# Design review: a minibinder against a Rubinisphaera rhodanese-like protein

The target is a rhodanese-like protein from Rubinisphaera, or possibly one domain of it. Its site combines a hydrophobic patch, formed by a helix and neighbouring strands, with loops rich in charged residues.

Target sequence: MQTINRQQARELIDNEPDLAVVEVLNQEEYADFHLPRAEHVPYGDQFDQQIEQKFSDKTRPMLVYCKNTECPASDKAASRLDELGYRSVFDYEAGKVDWKEAGLPVER

Starting minibinder, 69 residues: SAEARLRKYKRILAANKFQRQQLLKKKSKSKDDQFKIALLLVRVDRAARHQRAAMQEIGKKYGFEYPNQ

Computed backbone of the complex, before any changes:
């Protein structure tokens, strides 16, 4: 997996049409706001099954994020995606608060 | 056409693989190099998906199945 900053996350979201963008927080956080194109797959006991059901093609690039730099869930999720055989995994470690505070568009 | 798409994505695949291989040969890799290496793999995989789809379309047209490549 590759840890990325905000500019790299923006480059992937803007330029890679096959990118899966995944928020790994709970439903309340996802519903509050999320990155453009983000799908919701909470990190936890059912993460593996839900990820493989939604994204069966493991060559598809995967961008994962959580709330901020103190949230460990996206690093754990990115490591798990590597273990499951996803070839191109990106961890946006600064998370969605960094994105929103930079004035970038969000979806609700 | 599927034949034209096959030629297009064969070229794109080869070019992205070559660029990635050149970066991987570097003795010392910056963070920008590491991101570019990862991004080129995304591009290789996308081109491979398009190439495979074109091959499958050609096979359906002429009544055979291409191997998975």
């Amino acid at each position: 997996m590759q840890t990325i900053n905000r500019q790299q996350a923006r480059e992937l979201i803007d330029n890679e049409p096959d990118l899966a963008v995944v928020e790994v927080l709970n439903q309340e956080e996802y519903a509050d706001f999320h990155l453009p194109r983000a799908e919701h797959v909470p990190y936890g006991d059912q993460f593996d099954q839900q990820i493989e059901q939604k994204f069966s093609d493991k060559t598809r690039p995967m961008l994962v994020y959580c709330k901020n730099t103190e949230c460990p869930a996206s690093d754990k999720a990115a490591s798990r995606l590597d273990e499951l055989g996803y070839r191109s995994v990106f961890d946006y470690e600064a998370g969605k608060v960094d994105w929103k505070e930079a004035g970038l568009p969000v979806e609700r | 056409s599927a034949e034209a798409r096959l030629r297009k994505y064969k070229r794109i695949l080869a070019a992205n693989k070559f660029q990635r291989q050149q970066l991987l040969k570097k003795k010392s890799k910056s963070k920008d190099d590491q991101f570019k290496i990862a991004l080129l793999l995304v591009r290789v995989d996308r081109a491979a998906r398009h190439q495979r789809a074109a091959m499958q379309e050609i096979g359906k047209k002429y009544g055979f199945e291409y191997p998975n490549q």

All structures and binding outcomes here are computed, and none has been measured.

The binder meets the site with its second helix. Its Phe35 lies against target Ile4, Gln8, Leu12 and Phe90, and its Ala38 and Val42 also rest on Phe90. Binder Arg43 forms a salt bridge with target Glu16, binder Asp45 with target Arg87, and binder Arg46 and Arg49 with target Asp18.

Mutations are always in the binder. Each design is made from, and compared with, the template: the best design so far, initially the starting sequence.

## The contact face of the second helix

After L39N and L41H, the binder is predicted to show a large loss in affinity relative to the template. Its Leu39 lies against target Glu16 and its Leu41 against target Arg87, whereas the mutant cannot be placed reliably. Polar replacements may cover the aliphatic parts of those target side chains less well.

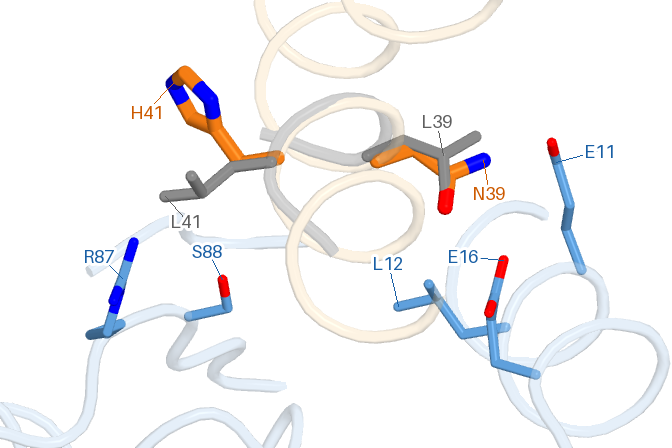
L39N and L41H near target Glu16 and Arg87, with old side chains gray, new ones orange and target residues blue. The close-ups each come from a single predicted structure, whose polar contacts are dashed; a bond that most other predictions lack is treated as absent in the text.

The binder carrying R43Q and D45F underperforms the template in predicted binding. Its Gln43 only grazes target Glu16, and its Phe45 keeps contact with target Thr59 and Arg87 but has no charge to pair. Binder Arg46 switches its salt bridge from target Asp18 to Glu16, and binder Leu41 leaves Arg87. The lost charge pairs are a plausible cause, though their shares cannot be separated.

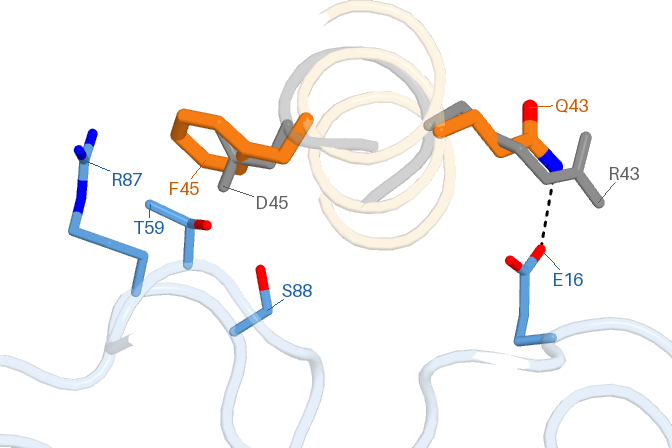
R43Q and D45F with target Glu16, Thr59 and Arg87.

Following F35L and R49H, modelled binding is greatly reduced, and no dependable complex emerges. Leucine probably fills less of the hydrophobic patch than the ring does. Histidine is shorter than arginine and mostly neutral, so it is unlikely to keep the salt bridge to target Asp18 or the hydrogen bonds to the side chain and backbone of target Thr59.

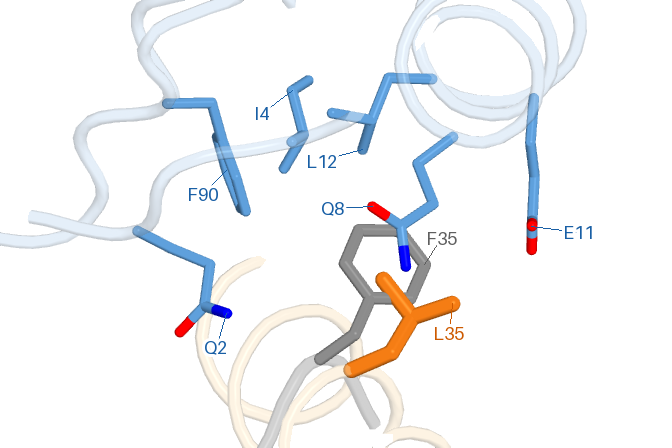
F35L laid onto the template's pose, among target Ile4, Gln8, Leu12 and Phe90.

Against the target, the L41I and R46Q form is predicted to perform worse than the template. Binder Ile41 merely brushes target Arg87 and Ser88, where leucine rests firmly on Arg87. Binder Gln46 gives up the salt bridge to target Asp18 and close contact with Pro17. Either the altered branching or the missing charge could be responsible.

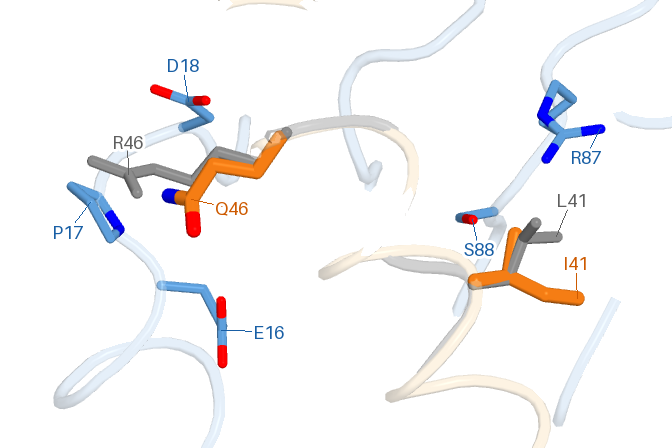
L41I and R46Q with target Pro17, Asp18, Arg87 and Ser88.

The computed verdict on F35T, V42L and D45R is much worsened binding, with no trustworthy placement. Threonine removes the ring from the hydrophobic patch, leucine adds bulk where valine fits against target Glu16, Pro61 and Phe90, and arginine brings a like charge toward target Arg87. Any of these could contribute.

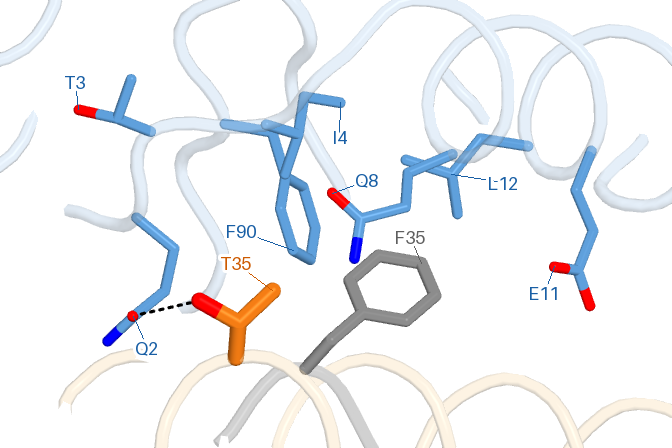
F35T with target Ile4, Gln8, Leu12 and Phe90.

Compared with the template, A38L with L41T is predicted to reduce affinity sharply. Binder Leu38 reaches target Ser88 as well as Phe90, but binder Thr41 hardly meets target Arg87. Further along, binder Arg46 gains a salt bridge to target Glu16, while binder Arg49 loses its packing against target Asp18 and its bond to the Thr59 backbone. These distant changes suggest that the helix sits differently.

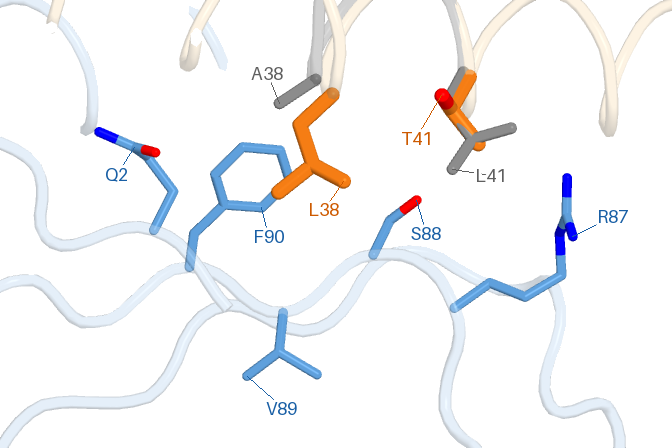
A38L and L41T with target Arg87, Ser88 and Phe90.

## The acidic loop and its neighbours

After Q34Y, R46L and R49W, the binder is expected to show a large loss in affinity. Its Gln34 only skims target Gln2, whereas both replaced arginines pair with target Asp18. The mutant's position is uncertain, but hydrophobic side chains would presumably leave that carboxylate without a partner.

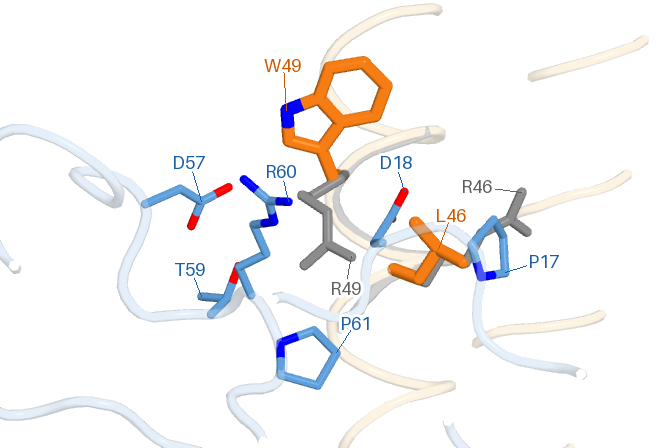
R46L and R49W laid onto the template's pose, near target Pro17, Asp18 and Thr59.

Carrying L39N and R46V, the binder falls far short of the template in predicted binding and finds no settled position. Valine cannot reproduce the arginine's salt bridge to target Asp18, and asparagine offers target Glu16 less nonpolar surface. Both designs containing L39N fare badly, but neither tests it alone.

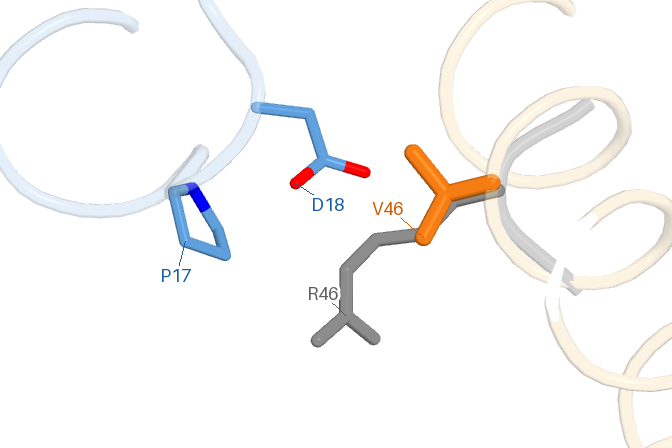
R46V laid onto the template's pose, beside target Pro17 and Asp18.

Following F35M, A38E and R46E, predicted binding drops steeply, leaving no reliable complex to inspect. Judging from the template, one new glutamate would sit against target Phe90 and the other would face the like charge of target Asp18. The patch also loses its aromatic partner.

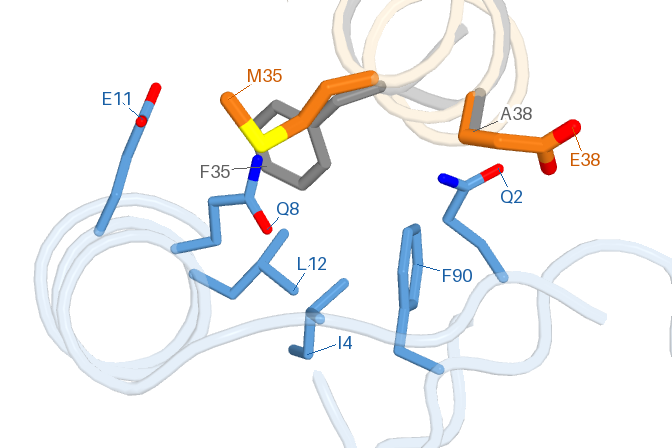
F35M and A38E laid onto the template's pose, near target Gln2, Ile4, Leu12 and Phe90.

The A38Y and R43Q form is modelled as performing far worse than the template, and its placement is unresolved. Glutamine cannot form the salt bridge to target Glu16, but the earlier R43Q design still docks. That casts suspicion on tyrosine, which may be too large for alanine's place against target Phe90.

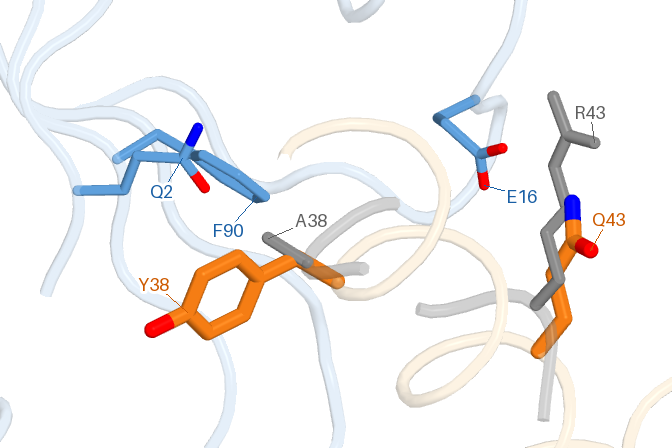
A38Y and R43Q with target Gln2, Glu16 and Phe90.

For L41M with R49Q, the predicted verdict is much weaker binding, without a credible docked structure. Methionine changes the shape offered to target Arg87. Glutamine can donate hydrogen bonds, but it has no charge and may lack the reach to span target Asp18 and Thr59 as arginine does.

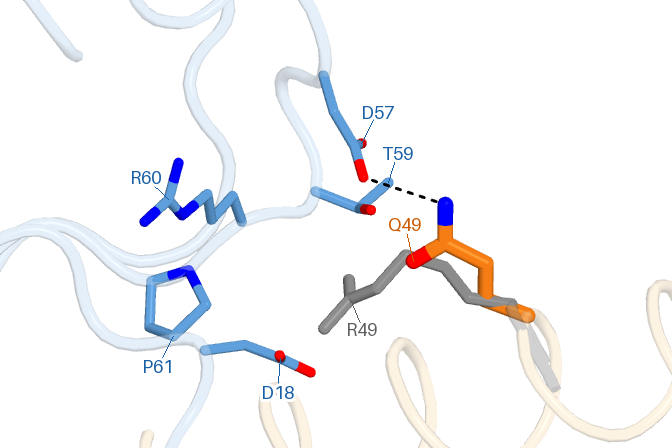
R49Q with target Asp18, Asp57, Thr59, Arg60 and Pro61.

## The hydrophobic patch and its flanks

F35L, R43E and D45L together are predicted to reduce affinity greatly relative to the template. The binder's orientation is undetermined. Besides shrinking the side chain on the patch, these mutations would set an acid against target Glu16 and remove the charge partner of target Arg87.

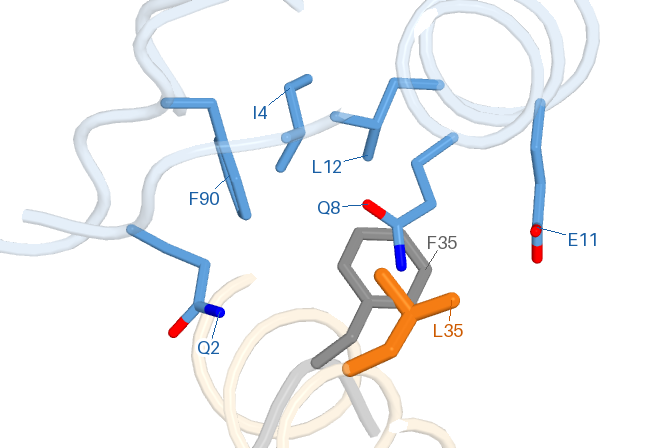
F35L laid onto the template's pose, with target Ile4, Gln8, Leu12 and Phe90.

After F35M and L41W, the binder shows a large computed loss in affinity and no well-defined binding mode. Flexible methionine may be a poor substitute for a flat ring against target Ile4, Leu12 and Phe90. Tryptophan may also crowd target Arg87.

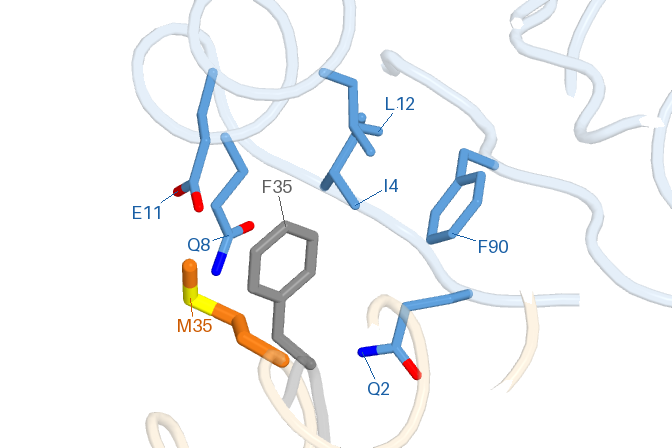
F35M laid onto the template's pose, among target Ile4, Gln8, Leu12 and Phe90.

With F35A and L41I, the binder underperforms the template by a wide predicted margin and cannot be positioned with confidence. Alanine would leave most of the patch uncovered. Since the earlier L41I design still docks and loses less, the missing ring is the likelier main cause.

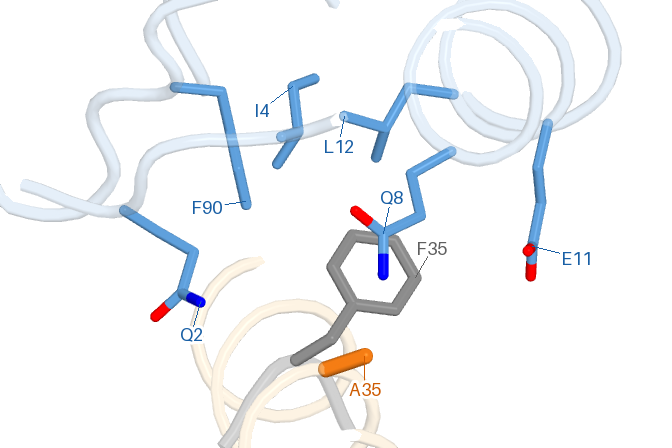
F35A laid onto the template's pose, near target Ile4, Gln8, Leu12 and Phe90.

## The rim and positions outside the interface

Following K60S and Y62N, predicted binding is enhanced. Neither position has a lasting target contact before or after. Elsewhere, binder Arg46 gains a salt bridge to target Glu16, and binder Arg49 loses its packing against target Asp18. The contacts do not clearly explain the gain, which may be indirect. This design becomes the template.

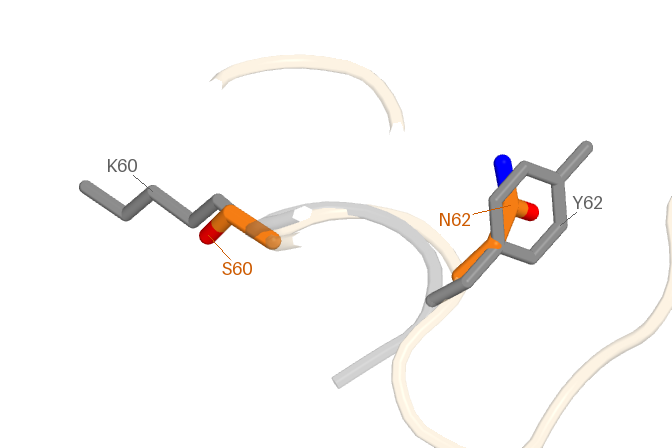
K60S and Y62N, with no target residue close enough to be drawn.

The Q34K, A47V and Q56N form is expected to perform worse than the new template. Binder Lys34, like the glutamine, only skims target Gln2, and the other two positions make no steady contact. Binder Val42 gains contact with target Glu16, but binder Arg43 loses its salt bridge there, and binder Arg46 disengages from target Asp18. Weaker pairing with the acidic loop may explain the loss, and these mutations are not kept.

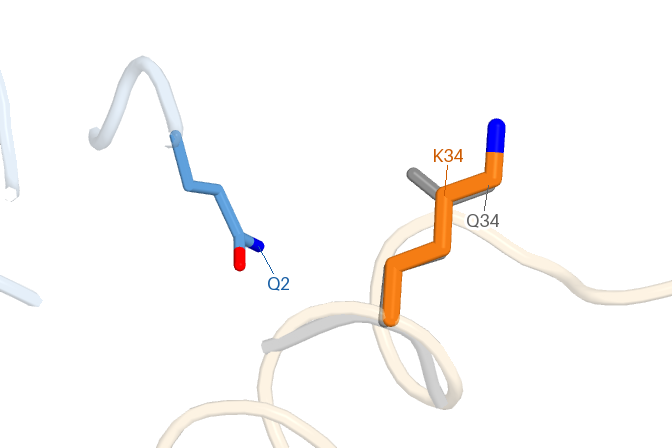
Q34K beside target Gln2.

The computed verdict on R43L, Q51M and F64H is improved binding. Binder Leu43 gives up the salt bridge to target Glu16 and only grazes it, while positions 51 and 64 stay out of steady contact. Binder Val42 now lies against Glu16 as binder Leu39 withdraws. Binder Arg46 trades packing against target Pro17 and Asp18 for a hydrogen bond to the backbone of target Asn15, and binder Arg49 closes on Asp18 again. This rearrangement may outweigh the lost salt bridge, but no single mutation can be credited. All three are carried forward.

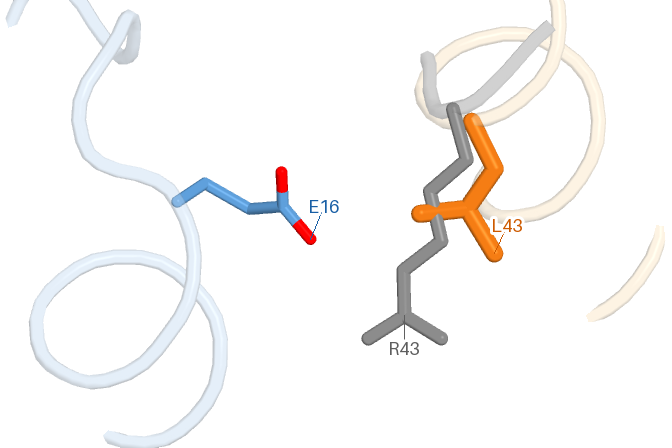
R43L beside target Glu16.

## The interface as a whole

The best design carries R43L, Q51M, K60S, Y62N and F64H. It is predicted to bind far better than the start, with a confidently modelled interface.

Final sequence: SAEARLRKYKRILAANKFQRQQLLKKKSKSKDDQFKIALLLVLVDRAARHMRAAMQEIGSKNGHEYPNQ

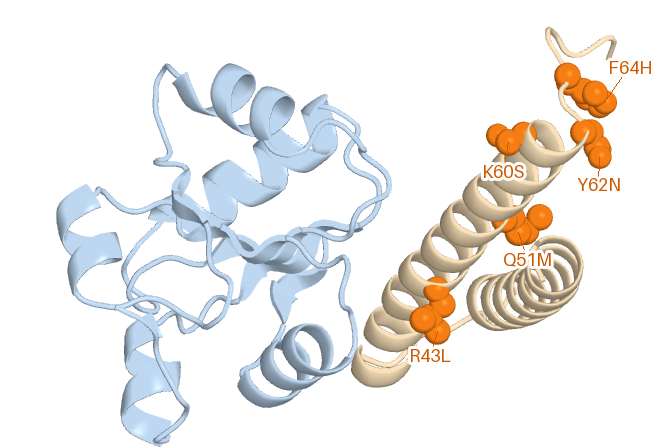
The final complex, with the target pale blue, the binder pale orange and side chains that differ from the start as orange spheres.

On the hydrophobic patch, the predictions favor an aromatic binder Phe35 against target Ile4, Gln8, Leu12 and Phe90. Next to it they favor compact side chains, with binder Ala38 against target Gln2 and Phe90, and binder Val42 against target Glu16, Pro61 and Phe90.

At the loops they favor complementary charge. Binder Asp45 pairs with target Arg87, which binder Leu41 also covers. Binder Arg46 reaches target Glu16 and the Asn15 backbone, and binder Arg49 links target Asp18 and Thr59. Arginine at binder position 43 is dispensable, at least in the final background.

Because every design changes several residues, these preferences are inferences. They argue against shrinking binder Phe35, adding bulk or charge at position 38, replacing Leu41, or removing the charges at 45, 46 and 49. Both predicted gains leave those residues intact and come from mutations at the rim or outside the interface.